# Side-chain swaps in a minibinder for DNA-damage-inducible protein D

An aspartate stands out at the binding site of DNA-damage-inducible protein D, from the Terrabacteria group, placing a negative charge beside a helical surface rich in leucine and alanine. The binder facing it has 67 residues and three helices.

Target sequence: MRKGLYGGLGVKQIHERKGLKKNQQILDHMGSTELAANLFRATQTEEKLNRENIQGKENAGRTHYEVGAKVRQTIADFWGTMPENLPTPDKSVKQIEKEEKKRIGRGSSKPFS

Starting binder: QHFLFQPRTPADRRRQRRWHRLIRRVFREYPALARQFRAKARARGASPEDVALDYALGFLKLMGGLQ

Here is the predicted structure of the unmutated complex.
């Protein structure tokens, strides 16, 4: 079984663990720590693919899982909380935006810098 | 193909703004990532937020296609 960043969970399992409805996107329900882990995995995989001249979809996918497993171990060393177990924000990025508009002004909103 | 996210509708533009805010928070909390994406942005002639969003969306597509 492939391990990767989420310990073998795929998109469907992650979506289900976050309690998301069919039309809700995983990216809208990530906290900053979880997104940071995903971005770091992606950049490190790209660096490895380029450095080692790894080509082909299958090899790239395997490399993503290998790098993801290493990132997962690093997270364990820092926090002991795996990406799939990090708290899903109780409000989506979309809901937070709506609430900020309500708090900031009625009838108009001022972009937060 | 190296497509940055291109908002085509008002809903896309709202989505982009939400995602950029989250990414900027990531950059504040993780300066090493911010430096990486600023360098990538210079190479691509784009904003660091747009480049990071491209990576985030590409990762999600990869996970869906590699299951």
């Amino acid at each position: 079984m492939r391990k990767g960043l989420y310990g073998g969970l795929g998109v469907k399992q992650i979506h289900e663990r976050k309690g998301l409805k069919k039309n809700q996107q995983i990216l809208d329900h990530m906290g900053s720590t979880e997104l940071a882990a995903n971005l770091f995995r992606a950049t490190q995989t790209e660096e490895k693919l380029n450095r080692e001249n790894i080509q082909g979809k299958e090899n790239a996918g395997r490399t993503h899982y290998e790098v993801g497993a290493k990132v997962r171990q690093t997270i364990a060393d820092f926090w002991g909380t795996m990406p799939e177990n990090l708290p899903t924000p109780d409000k989506s990025v979309k809901q937070i935006e709506k609430e900020e508009k309500k708090r900031i002004g009625r009838g108009s909103s001022k972009p937060f810098s | 193909q190296h497509f940055l996210f291109q908002p085509r509708t008002p809903a896309d533009r709202r989505r982009q703004r939400r995602w950029h805010r989250l990414i900027r928070r990531v950059f504040r909390e993780y300066p090493a990532l911010a430096r990486q994406f600023r360098a990538k942005a210079r190479a691509r002639g784009a904003s660091p937020e747009d480049v990071a969003l491209d990576y985030a969306l590409g990762f999600l597509k990869l996970m869906g296609g590699l299951q």

All structures and binding effects described here are computed predictions, and none is measured. Each mutant is compared with the running best, initially the starting binder.

## 1. Q67E

Problem: What does Q67E do at the end of the binder's tail?

Solution: Predicted binding is essentially unchanged, so the swap is dropped. Neither glutamine nor glutamate keeps a lasting target contact, leaving the new charge without an evident partner.

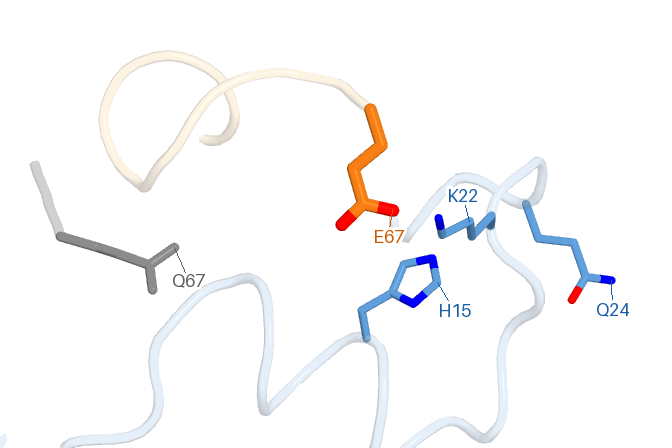
Q67E is overlaid on the new pose, with the old side chain gray, the new one orange and target His15, Lys22 and Gln24 blue. The close-ups each come from a single predicted structure, whose polar contacts are dashed; some don't hold up in repeat predictions, and the text doesn't count them.

## 2. W19Y

Problem: How does W19Y, in binder helix 1, fare?

Solution: The calculation has no clear preference, and tryptophan stays. Both rings rest against target Leu27 and hydrogen-bond to Asp28. Tyrosine gives up target Gln25, but a shifted pose brings binder Leu57 and Met63 onto target Leu27 and Tyr6 respectively, perhaps compensating.

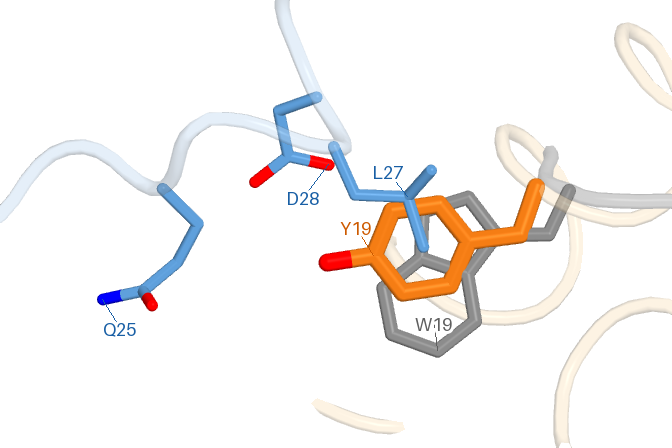
W19Y is shown with target Gln25, Leu27 and Asp28.

## 3. Y55H

Problem: What follows from Y55H in binder helix 3?

Solution: Predicted binding is weaker, and the mutant is discarded. Tyrosine lies against target Ala42, Thr43 and Glu46, hydrogen-bonding to the last. The smaller, more polar histidine may cover this patch poorly, though its pose is uncertain.

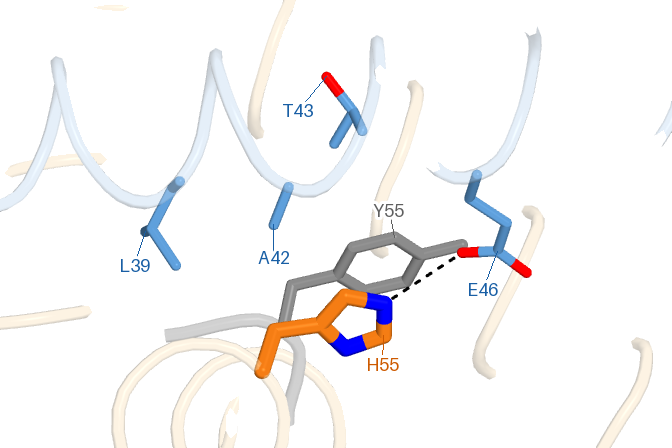
Y55H appears beside target Leu39, Ala42, Thr43 and Glu46.

## 4. R25Y

Problem: What happens when R25Y puts a ring in binder helix 1?

Solution: The swap is disfavored by the calculation and left behind. Arginine leans on target Ser32, while the mutant cannot be placed reliably. That contact alone does not explain the loss.

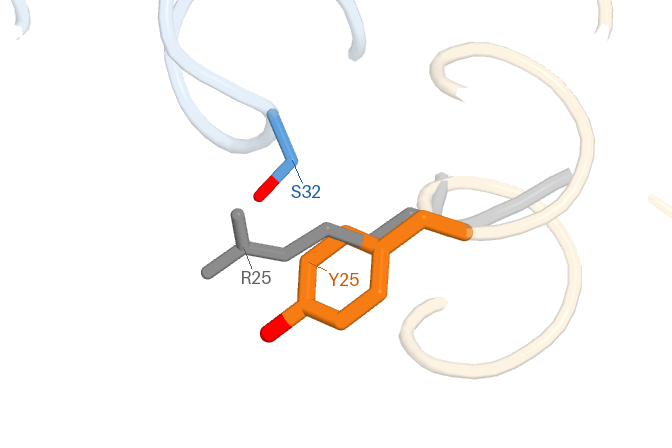
R25Y is laid onto the earlier pose near target Ser32.

## 5. I23S

Problem: How does I23S in binder helix 1 affect the design?

Solution: It is predicted to impair binding, so isoleucine remains. Binder Ile23 only grazes target Leu35, and the mutant has no dependable pose. A small polar serine may weaken the binder's own packing.

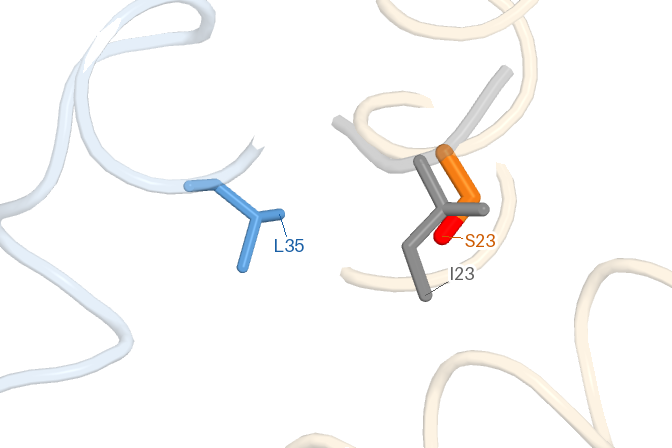
I23S is superimposed on the earlier pose beside target Leu35.

## 6. Y55L

Problem: What does Y55L bring to binder helix 3?

Solution: Predicted binding holds about level, and the running best stands. Leucine keeps contact with target Ala42 and Glu46 but loses Thr43 and the hydrogen bond. The binder shifts, setting its Leu57 against target Leu27 and its Phe59 against target His64. Taken with Y55H, this suggests that nonpolar bulk matters more here than hydrogen bonding.

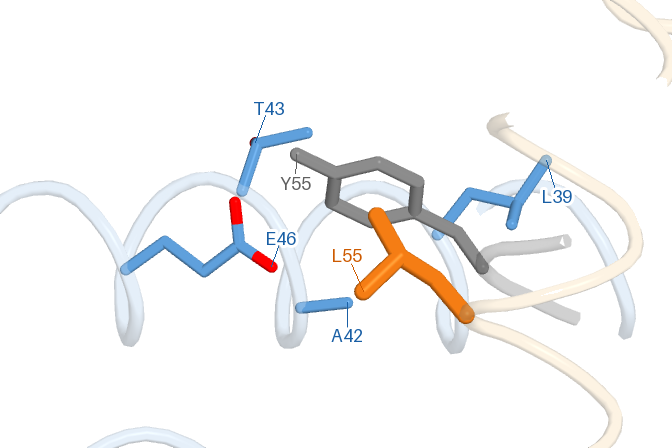
Y55L is drawn with target Leu39, Ala42, Thr43 and Glu46.

## 7. A52L

Problem: What comes of enlarging a side chain in binder helix 3 with A52L?

Solution: The calculation strongly disfavors it, and alanine stays. Binder Ala52 just brushes target Leu39. The mutant's placement is unresolved, but leucine plausibly needs more room than this position offers.

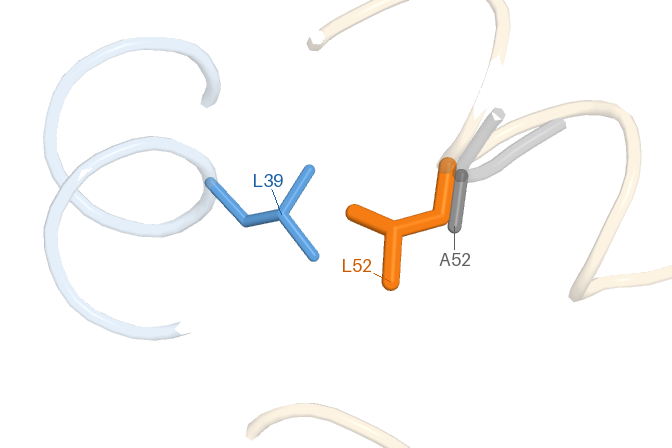
A52L is laid onto the earlier pose next to target Leu39.

## 8. F59L

Problem: How does the design respond to F59L in binder helix 3?

Solution: Predicted binding is stronger, and this mutant becomes the running best. Phenylalanine meets target Asn38 and Arg41, whereas leucine meets Asn38 and Ala42. The pose adjusts, adding packing from binder Ala56 and Leu57 to target Leu27, and from binder Gln36 to target Thr43. The smaller hydrophobic side chain may let the helix settle more snugly.

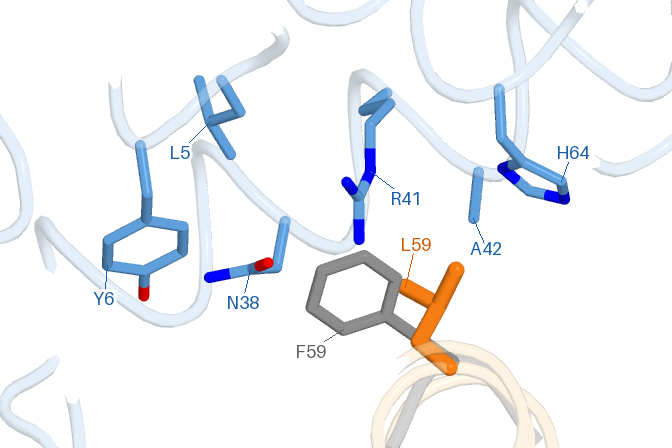
F59L is shown among target residues including Asn38, Arg41 and Ala42.

## 9. R15H

Problem: What is the effect of R15H in binder helix 1?

Solution: This swap is predicted to impair binding and is not kept. In the running best, binder Arg15 forms a salt bridge with target Asp28. Histidine, shorter and mostly neutral, merely skims target Gln25 and Asp28. Losing the charge pair probably outweighs new packing between binder Lys40 and target Thr43.

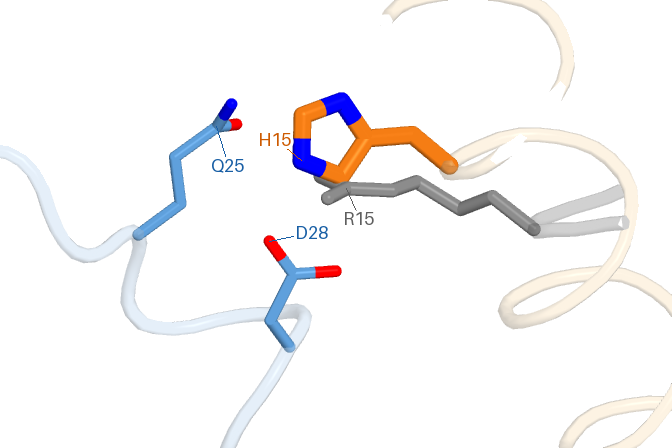
R15H appears with target Gln25 and Asp28.

## 10. L33G

Problem: What happens when L33G removes a side chain from binder helix 2?

Solution: Predicted binding is far weaker, so leucine is retained. Binder Leu33 nestles among target Ala36, Leu39 and Phe40, while the mutant yields no trustworthy pose. Glycine likely leaves that hydrophobic patch uncovered and may loosen the helix.

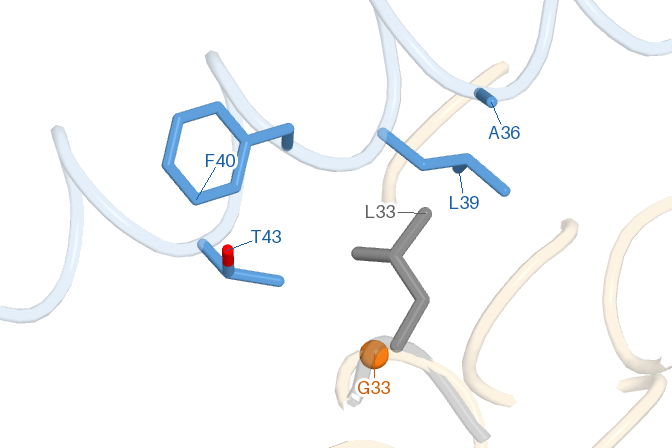
L33G is overlaid on the earlier pose with target Ala36, Leu39, Phe40 and Thr43.

## 11. L62F

Problem: How does L62F fare at the end of binder helix 3?

Solution: It is favored by the calculation and joins F59L in the running best. Leucine contacts target His64, and phenylalanine reaches both His64 and Gly61. A broad ring may suit the open surface beside a glycine.

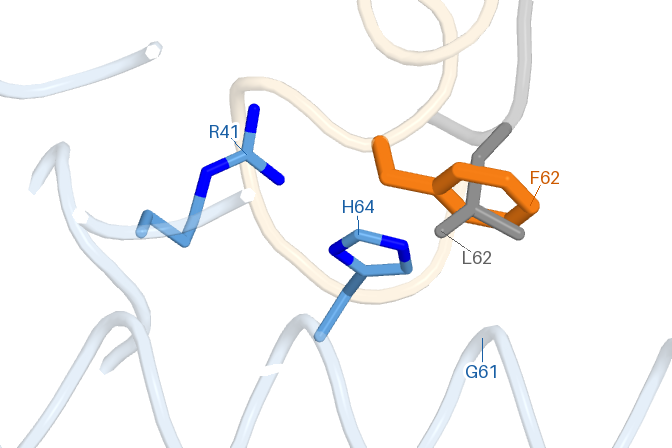
L62F is shown with the old binder laid onto the new pose, near target Arg41, Gly61 and His64.

## 12. K61I

Problem: What follows when K61I removes a charge from binder helix 3?

Solution: The swap is predicted to improve binding and is carried forward. Lysine scarcely reaches target Val11, and isoleucine has no persistent target contact, so the benefit seems indirect. Binder Leu66 gains packing against target Tyr6 and Ile14, plus a backbone hydrogen bond to Arg41. Meanwhile binder Phe62 leaves target Gly61 and His64, and binder Met63 leaves target Tyr6. A better-seated tail may more than repay those losses.

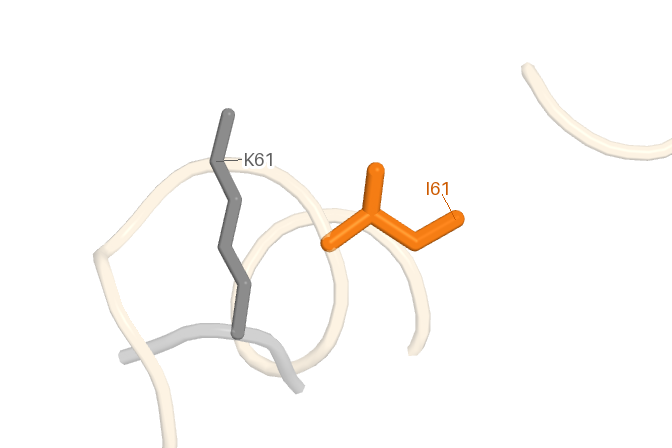
K61I is shown with the old binder laid onto the new pose and no target residue near enough to draw.

## 13. L53M

Problem: What does L53M do in binder helix 3?

Solution: Predicted binding weakens sharply, and the mutant is set aside. Leucine lightly touches target Leu27, while methionine holds no stable target contact. Some contacts form elsewhere, but binder Trp19 loses packing against target Asp28, and binder Leu66 and Gln67 lose backbone hydrogen bonds to target Arg41 and Tyr6 respectively. Branched leucine may support the shape that positions these residues.

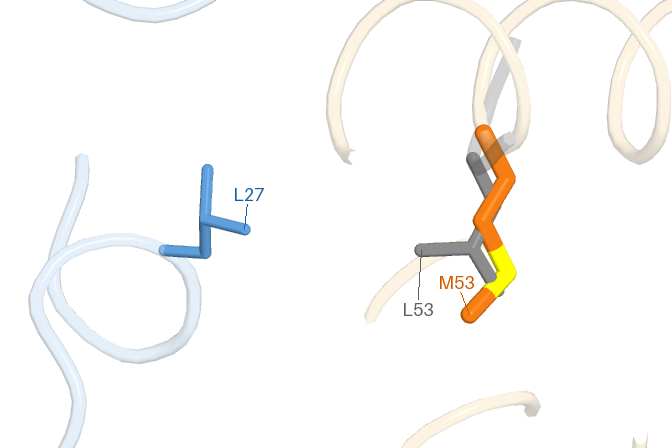
L53M is drawn beside target Leu27.

## 14. A56R

Problem: How does A56R in binder helix 3 turn out?

Solution: It is heavily disfavored by the calculation and dropped. Alanine sits just within reach of target Leu27, Leu35 and Leu39. No reliable pose emerges for arginine, whose length and charge probably fit poorly among these leucines.

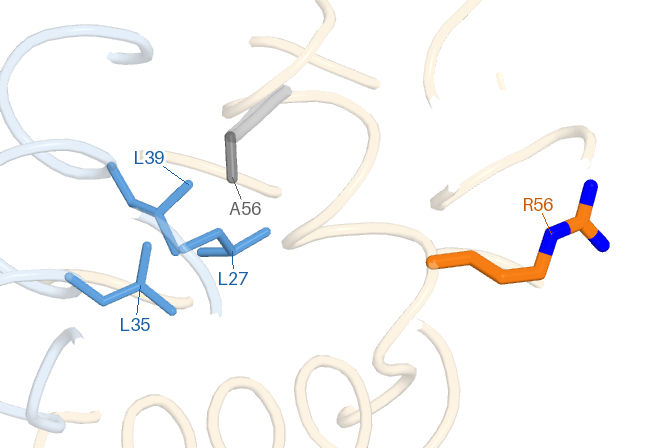
A56R is placed on the earlier pose with target Leu27, Leu35 and Leu39.

## 15. Y30F

Problem: What happens when Y30F removes a hydroxyl from the loop after binder helix 1?

Solution: Predicted binding is much the same, so tyrosine stays. Both rings cover target Thr33 and Ala36, and the lost hydrogen bond to Thr33 appears dispensable. Elsewhere, binder Gln67 gains packing against target Gly8 and Leu9, while binder Leu66 loses its bond to target Arg41.

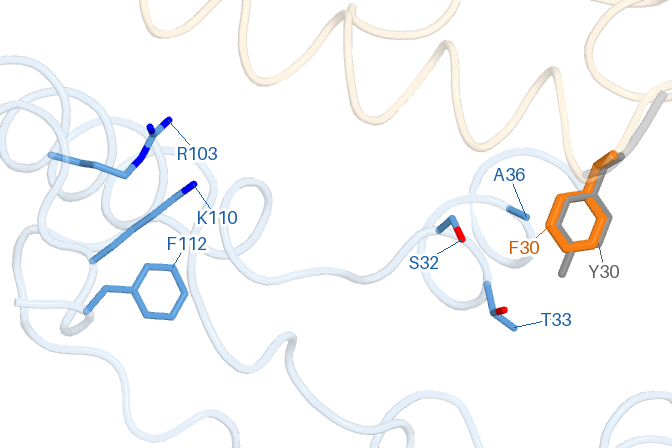
Y30F appears with target residues including Ser32, Thr33 and Ala36.

## 16. L22N

Problem: What results from L22N in binder helix 1?

Solution: The swap is predicted to impair binding greatly and is not adopted. Leucine presses against target Ser32 and Leu35, whereas asparagine makes only glancing contact with target Leu27, Leu35 and Val93. Despite some gains elsewhere, several contacts vanish, including that of binder Leu60 with target Ile26. A polar amide seems ill suited to this greasy surface.

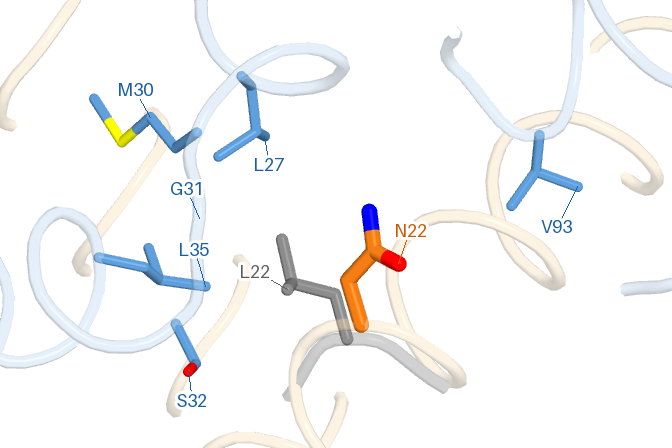
L22N is shown among target residues including Leu27, Ser32, Leu35 and Val93.

## What this target wants

The best design overall is F59L/K61I/L62F, with a confidently modelled interface and far stronger predicted binding than the start.

Final binder: QHFLFQPRTPADRRRQRRWHRLIRRVFREYPALARQFRAKARARGASPEDVALDYALGLLIFMGGLQ

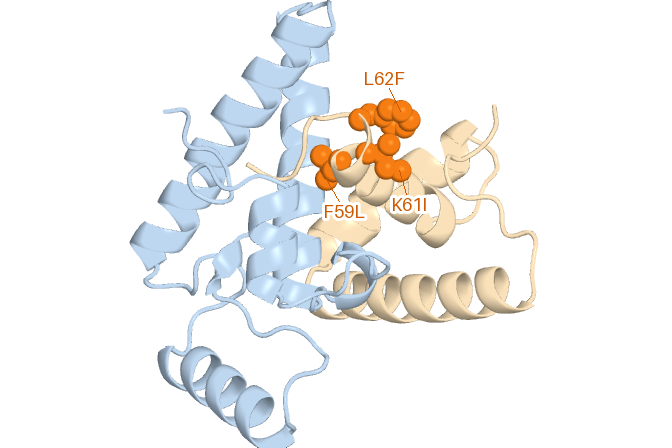
The final complex shows the target in pale blue, the binder in pale orange and the F59L/K61I/L62F side chains as orange spheres.

The predictions favor a hydrophobic center, with binder Leu22 against target Leu35 and binder Leu33 against target Ala36, Leu39 and Phe40. In binder helix 3, they favor leucine over phenylalanine at 59 and accept tyrosine or leucine at 55. Binder Phe62 and Ile61 are each favored when introduced, though neither holds a steady target contact in the final model. There, the tail's Leu66 packs against target Tyr6, Ile14 and Ile26, while binder Gln67 makes backbone hydrogen bonds to the target loop from Gly4 to Leu9.

Around target Asp28, the calculation favors arginine at binder position 15 and accepts either hydrogen-bonding ring tried at 19. Tyrosine and phenylalanine serve about equally at 30. The predictions argue against bulk at binder Ala52 and Ala56, small polar replacements at 22 and 23, tyrosine at 25, glycine at 33, histidine at 55, and even the seemingly mild methionine at 53.